A phenylalanine on a helix of the target sits at the heart of this site, and three different binder loops or loop residues close around it. The target is ribosomal protein L11 methyltransferase from Bacillales, possibly one domain of it. The binder is a nanobody, a single antibody domain that grips mainly with three loops, CDR1, CDR2 and CDR3. All the structures here, and all the changes in binding, are a prediction model's output; none has been tested in the lab.

Target sequence: MLDGVFERVDVIVANILAEVILLFPEDVYNTLKPGGLFIASGIIAEKAETVREAIRAAGLTVLTTEVQGDWVAVIAKRGEN

Starting binder sequence: QVQLQESGGGLVQPGGSLRLSCIASGRISSLNVIGWFRQVPGKERTFVSGISLRSDSTYYVNSVKGRFTISRDRAKNTVYLQMNSLKPEDTAVYYCAAFDLLSTTLYWGQGTQVTVSS

Residues are numbered sequentially along each chain. The central phenylalanine is the target's F24. In the starting model, the binder's V33 (CDR1), F99 and L101 (both CDR3) all lie against it. Around it the target offers more greasy surface, including I12, I16, V20, L22 and L23, and an acidic fringe of E19, E26 and D27. The binder's Y59 in CDR2 covers E19, L22 and L23, while N32 in CDR1 hydrogen-bonds to D27. Two framework residues join in: F37 rests on L17, and F47 on E19 and V20.

Each trial below changes the parent sequence, meaning the best design so far, which at first is the starting binder.

## Trial 1: I51L + L101R

What happens when CDR2's I51 becomes leucine while CDR3's L101 becomes arginine? I51 only grazes the target's L23. L101 does much more, lying against I12, F24, D27 and V28.

The pair is predicted to weaken binding greatly, and the parent sequence stays. The model no longer settles on a reliable placement, so there are no new contacts to read. A likely reason is that arginine's charge suits the greasy surface under L101 poorly, even with D27 nearby, though the trial does not separate the two substitutions.

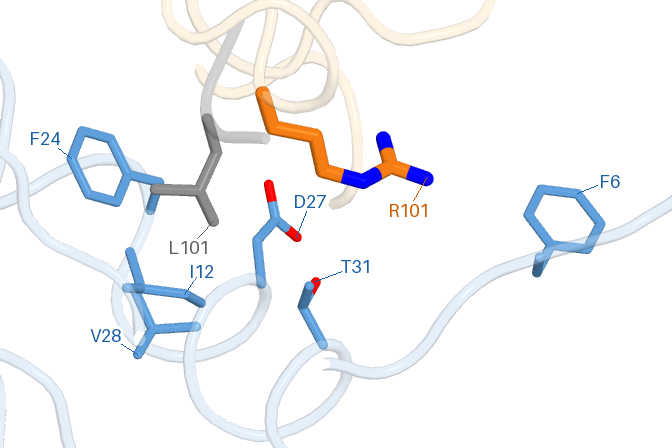
Close-up of L101R laid onto the earlier design's pose, with the old side chain in gray, the new one in orange and target residues F6, I12, F24, D27, V28 and T31 in blue. These views use one predicted model apiece and draw its polar contacts as dashes; the text follows the consensus of the predictions, so the two can differ.

## Trial 2: S55R

S55 sits in CDR2 and makes no steady contact with the target. What does an arginine do there, with the acidic fringe close by?

By the model, this variant is far more likely to bind, and it becomes the new parent sequence. R55 now rests against the target's E26 and forms a salt bridge with it. Since this is the only substitution, the predicted gain belongs to it, and the pairing of opposite charges is the probable cause.

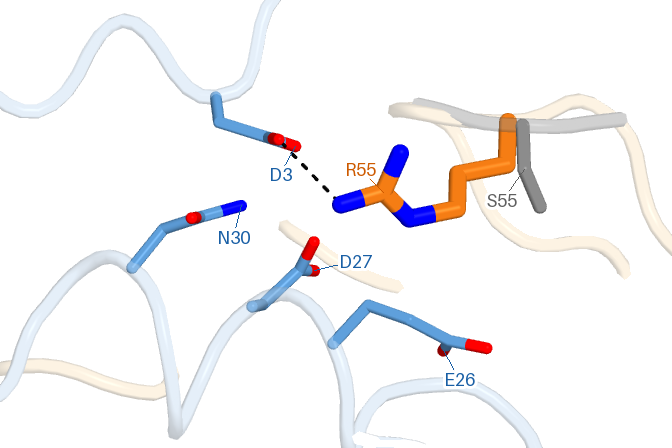
Close-up of S55R, with target residues D3, E26, D27 and N30.

## Trial 3: V33R + R54S

If one arginine can be added, can another be moved? Here V33 in CDR1, which lies against L23 and F24, becomes arginine, and R54 in CDR2, which lies along D27, becomes serine.

Predicted binding is greatly reduced, so the parent sequence is kept. The model finds no dependable pose. The swap puts a charge where a small greasy side chain met F24 and removes one that sat beside an acid; either could plausibly hurt, and the trial cannot say which matters more.

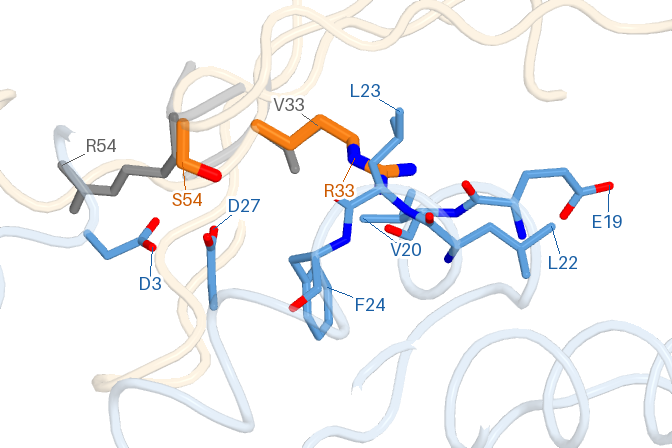
Close-up of V33R and R54S laid onto the earlier design's pose, with target residues D3, E19, V20, L22, L23, F24 and D27.

## Trial 4: R55N + S57G

Does position 55 need its charge, or would a shorter polar side chain serve? R55 becomes asparagine, giving up the residue that pairs with E26. In the same loop S57, which only brushes L23, becomes glycine.

The double variant is less likely to bind, by the model, and the parent sequence remains in place. N55 hardly reaches E26 and the salt bridge is gone, while G57 still just brushes L23. The lost charge pairing is the likelier explanation, though S57G cannot be ruled out as a contributor.

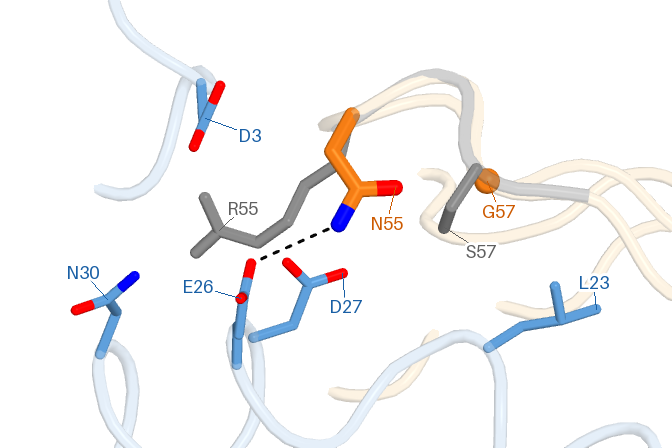
Close-up of R55N and S57G, with target residues D3, L23, E26, D27 and N30.

## Trial 5: L102G

L102 in CDR3 lies against the target's T31, at the edge of the site. How much does that one leucine matter if glycine replaces it?

The substitution is predicted to impair binding severely, and the parent sequence stands. No trustworthy pose emerges. Glycine has no side chain to cover T31 and also makes a loop more flexible, so lost contact, a looser CDR3, or both may be to blame.

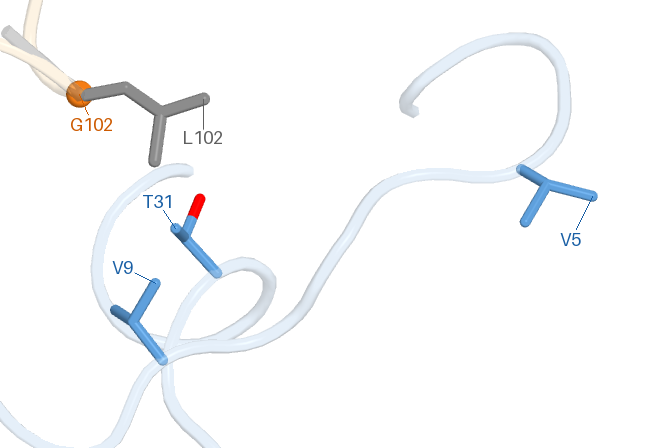
Close-up of L102G, with target residues V5, V9 and T31.

## Trial 6: F99L

F99 in CDR3 lies against I16, V20 and F24. Leucine is greasy too, but has no ring. Is greasiness enough?

Predicted binding falls sharply, and the parent sequence is unchanged. The model loses confidence in where the binder sits. With a single substitution, the loss can be assigned to F99L, and it suggests that the broad, flat ring of phenylalanine matters here beyond its greasiness.

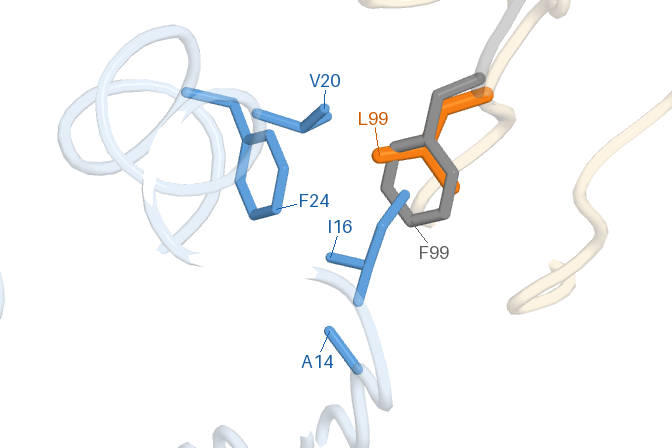
Close-up of F99L, with target residues A14, I16, V20 and F24.

## Trial 7: F99Y + D100E

What if the ring stays but gains a hydroxyl? F99 becomes tyrosine, and its neighbor D100, which has no steady contact with the target, becomes glutamate.

The pair is predicted to strengthen binding, and both substitutions enter the parent sequence. Y99 keeps all three neighbors, I16, V20 and F24, while E100 still touches nothing steadily. The framework's F47 now also rests on L17. These contacts fit an aromatic ring at 99, but they do not show which substitution brings the improvement.

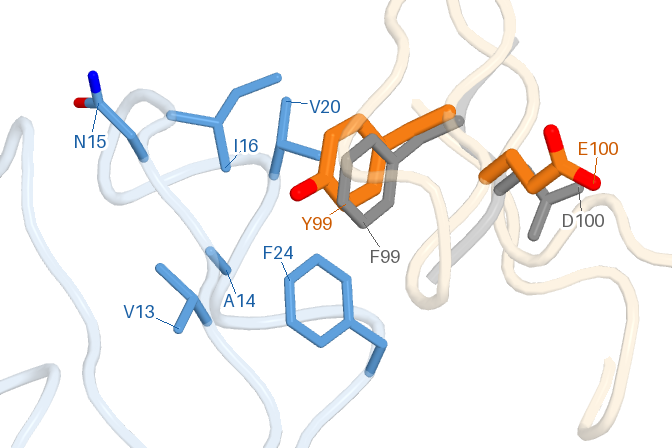
Close-up of F99Y and D100E, with target residues V13, A14, N15, I16, V20 and F24.

## Trial 8: Y59W + T104I

Would a larger aromatic ring cover more of the target? Y59 in CDR2, resting on E19, L22 and L23, becomes tryptophan. In CDR3, T104, which skims V13, becomes isoleucine.

By the model, the variant is much less likely to bind, and the parent sequence carries on. It yields no pose worth reading. Tryptophan's bulk may not fit where tyrosine does, but isoleucine also changes the interface, so the cause remains open.

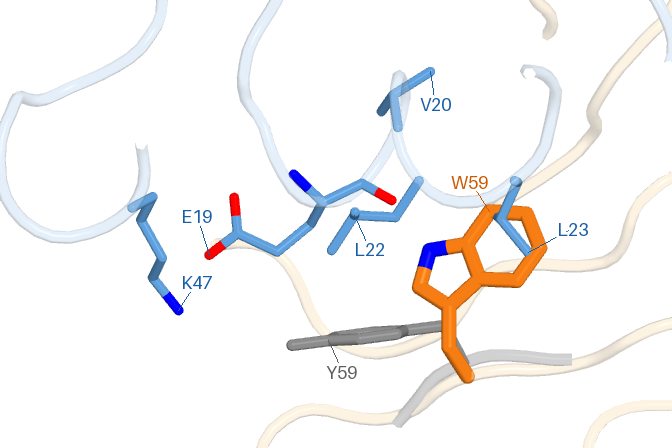
Close-up of Y59W laid onto the earlier design's pose, with target residues E19, V20, L22, L23 and K47.

## Trial 9: L101P

L101 returns to the test, this time alone. It still covers I12, F24, D27 and V28. Can proline, which is uncharged but rigid, take its place?

Binding is predicted to weaken by a large margin, so the parent sequence holds. The model cannot place the variant with confidence. Proline is smaller than leucine and restricts the backbone, and either property could disturb this part of CDR3.

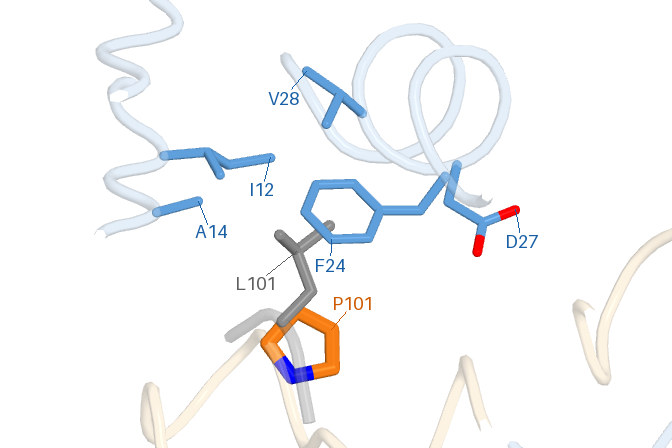
Close-up of L101P laid onto the earlier design's pose, with target residues I12, A14, F24, D27 and V28.

## Trial 10: I34M + T104N

I34 in CDR1 has no steady contact with the target, and T104 in CDR3 just skims V13. What follows if they become methionine and asparagine?

Predicted binding is improved, and the pair joins the parent sequence. M34 still makes no steady contact. N104 lies against A14, and its side chain hydrogen-bonds to the backbone of N15. Elsewhere, R55 gains a hydrogen bond to the backbone of L23. Asparagine's polar side chain offers a plausible reason, although I34M may contribute indirectly.

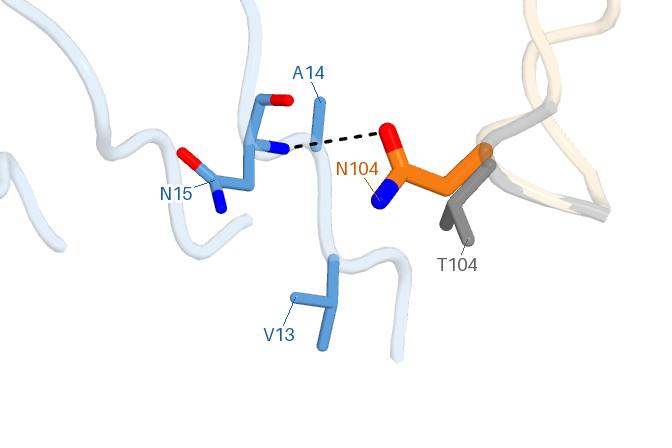
Close-up of T104N, with target residues V13, A14 and N15.

## Trial 11: G50M + N104L

Could position 104 do as well with a greasy side chain of similar size? N104, with its contact to A14 and hydrogen bond to N15's backbone, becomes leucine. G50 in CDR2, which lightly touches L23, becomes methionine.

The variant is predicted to bind far less well, leaving the parent sequence as it was. There is no reliable pose. Leucine cannot make the side-chain hydrogen bond that N104 made, but methionine is also much bulkier than glycine, and the two effects are not separated.

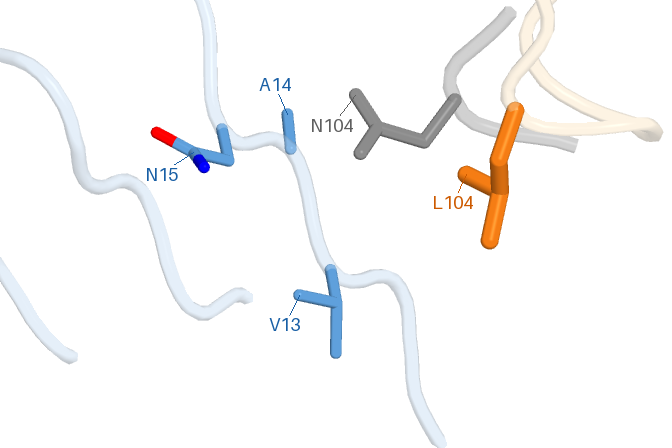
Close-up of N104L laid onto the earlier design's pose, with target residues V13, A14 and N15.

## Trial 12: G50N + N104W

The same two positions change again. G50 becomes asparagine, and N104 becomes tryptophan, a large aromatic residue. Does this combination suit the site?

Predicted binding is much reduced, and the parent sequence is retained. Again the model offers no firm placement. Tryptophan is far larger than asparagine and may crowd this spot, but G50N also adds a side chain where there was none, so the blame cannot be divided.

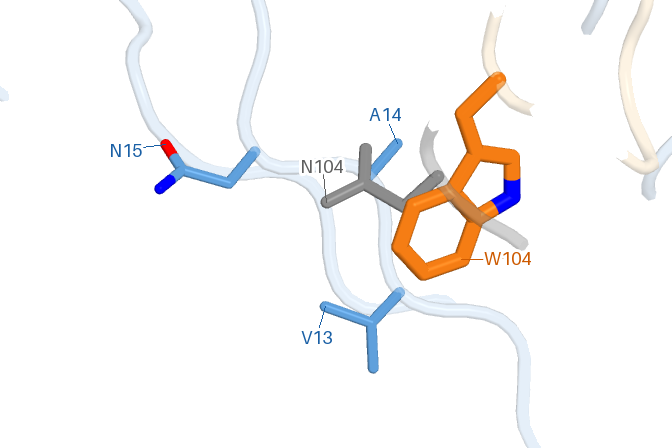
Close-up of N104W, with target residues V13, A14 and N15.

## Trial 13: Y59M + Y99M

Methionine is long, flexible and greasy. Can it stand in for two tyrosines at once: Y59, over E19, L22 and L23, and Y99, over I16, V20 and F24?

The double variant is predicted to impair binding, though less drastically than many others, and the parent sequence stays. M59 keeps L22 and L23 but loses E19; M99 keeps I16 and F24 but loses V20. N32 now rests on D27, L101 leaves I12, and N104 trades its A14 contact and N15 hydrogen bond for one to V13's backbone. The narrower coverage may reflect the two missing rings.

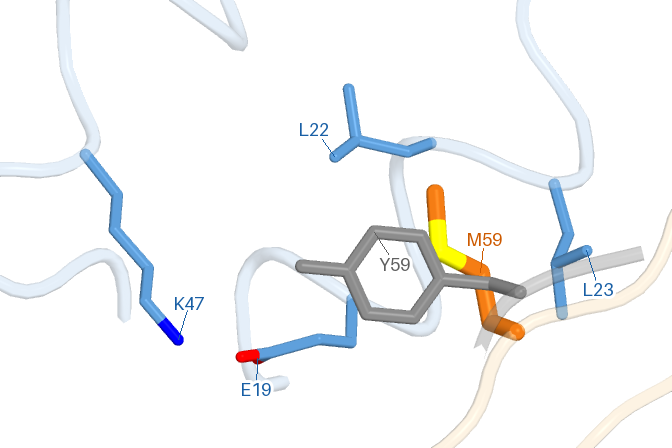
Close-up of Y59M, with target residues E19, L22, L23 and K47.

## Trial 14: N32S + Y99L

Leucine is tried again at 99, now in place of tyrosine, which covers I16, V20 and F24. Alongside it, N32, hydrogen-bonded to D27, becomes serine. Does the improved surrounding interface tolerate the change?

By the model, binding becomes far less likely, and the parent sequence survives. L99 holds I16 and F24 but not V20, and S32 hardly meets D27. L101 loses D27 and V28, R55 loses its hydrogen bond to L23's backbone, and L102 picks up I12. Losing the ring is a likely factor, as F99L alone was also predicted to be damaging, but N32S may add to the harm.

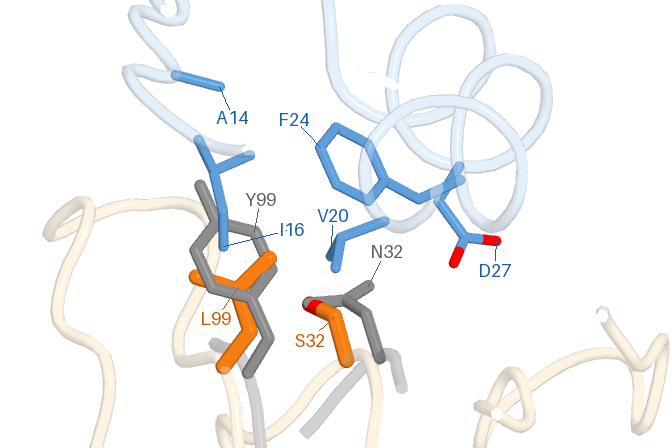
Close-up of Y99L and N32S, with target residues A14, I16, V20, F24 and D27.

## Trial 15: V33D + R55L

What if CDR1 gains an acid and CDR2 gives up a base? V33, resting on L23 and F24, becomes aspartate. R55, paired with E26 and hydrogen-bonded to L23's backbone, becomes leucine.

Predicted binding drops steeply, and the parent sequence is not replaced. The binder shifts to a different pose. D33 still meets F24 but now sits near D27, which carries the same charge, while L55 lies against D27 and N30. Repulsion between acids and the lost salt bridge are both reasonable suspects.

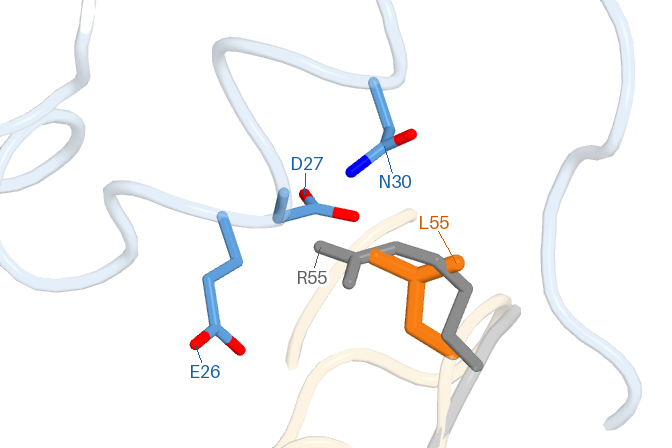
Close-up of R55L with the old binder laid onto the new pose, showing target residues E26, D27 and N30.

## Trial 16: I51Q + L101R

Arginine comes back at 101, where L101 covers I12, F24, D27 and V28. This time I51, which barely reaches L23, becomes glutamine. Does a different partner alter the result?

The pair is predicted to weaken binding heavily, and the parent sequence endures. No believable pose appears. As before, a charged side chain over a largely greasy patch is the probable problem, with I51Q as a possible accomplice.

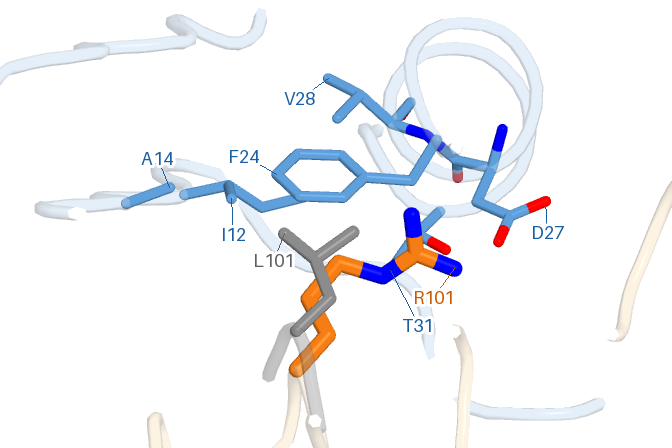
Close-up of L101R laid onto the earlier design's pose, with target residues I12, A14, F24, D27, V28 and T31.

## Trial 17: Y59K + L102Y

Y59 touches the acid E19 as well as L22 and L23. Might lysine use that acid? At the same time L102, which now lies against V9 and T31, becomes tyrosine.

The answer from the model is a large loss of predicted binding, and the parent sequence stays put. K59 keeps L22 and L23 yet has no contact with E19, so the possible charge pairing does not appear. Y102 keeps V9 but loses T31. S30 gains F6, and N104 gains V13. The loss of the tyrosine ring at 59 may matter, but these modest contact changes do not fully explain so large a drop.

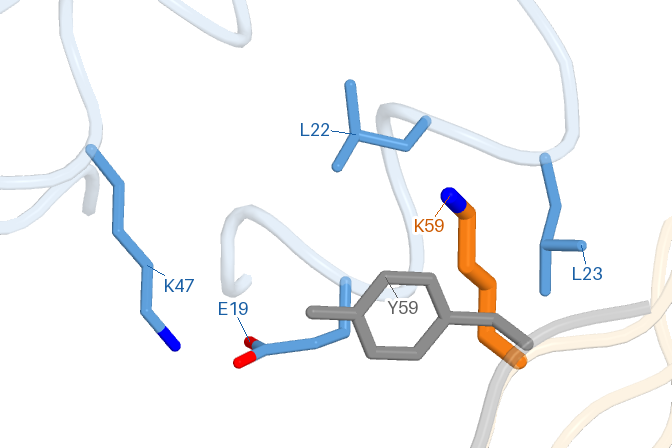
Close-up of Y59K, with target residues E19, L22, L23 and K47.

## Trial 18: V33G + L101V

Both substitutions trim greasy side chains near F24. V33, which meets L23 and F24, becomes glycine; L101, over I12, F24, D27 and V28, becomes the shorter valine. Is less bulk enough?

Binding is predicted to be far weaker, and the parent sequence remains the best. G33 has no steady contact, and V101 keeps I12 and F24 but loses D27 and V28. N32 moves onto F24, F47 leaves L17, and R55 loses its hydrogen bond to L23's backbone. Reduced greasy coverage is the simplest explanation, shared between two substitutions.

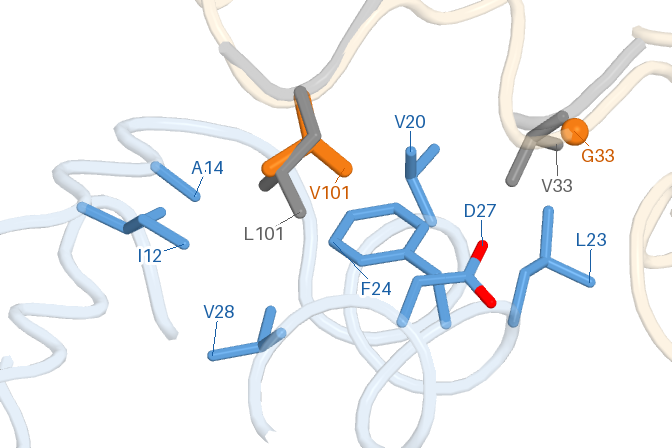
Close-up of L101V and V33G, with target residues I12, A14, V20, L23, F24, D27 and V28.

## What this target wants from a binder

The overall best design is the parent sequence from trial 10. It carries S55R, F99Y, D100E, I34M and T104N, and is predicted to bind far more strongly than the starting binder.

Best binder sequence: QVQLQESGGGLVQPGGSLRLSCIASGRISSLNVMGWFRQVPGKERTFVSGISLRRDSTYYVNSVKGRFTISRDRAKNTVYLQMNSLKPEDTAVYYCAAYELLSNTLYWGQGTQVTVSS

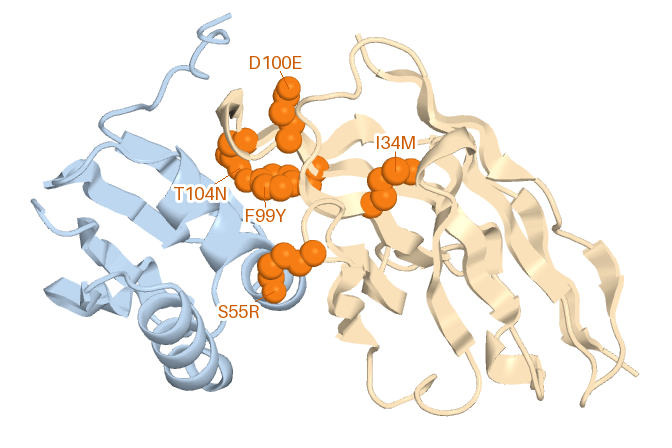
The whole final complex, with the target in pale blue, the binder in pale orange and the side chains that differ from the start as orange spheres.

The predictions favor a greasy core around the target's F24. Position 99 wants an aromatic ring: phenylalanine and tyrosine both serve, leucine alone does badly, and methionine fares worse in company. Position 101 favors leucine; proline alone is costly, and arginine or valine fails in combinations. Position 33 favors valine, since arginine, aspartate and glycine all accompany large losses, though never alone.

Around that core, the predictions favor matching the target's charges and polar backbone. Arginine at 55, facing E26, has the clearest support, because it was added alone. Asparagine at 104 looks useful beside A14 and N15, while isoleucine, leucine and tryptophan there all appear in losing pairs. Tyrosine at 59 is favored over tryptophan, methionine and lysine, again with partners clouding the evidence. Leucine at 102 seems important, as glycine alone is harmful.

What the predictions advise against is putting charge into the greasy core, an acid near D27, or trimming the side chains that cover F24. Less certain are G50, I51, N32, R54 and S57: changes there only ever came with others, so keeping them is the cautious choice, not a proven need.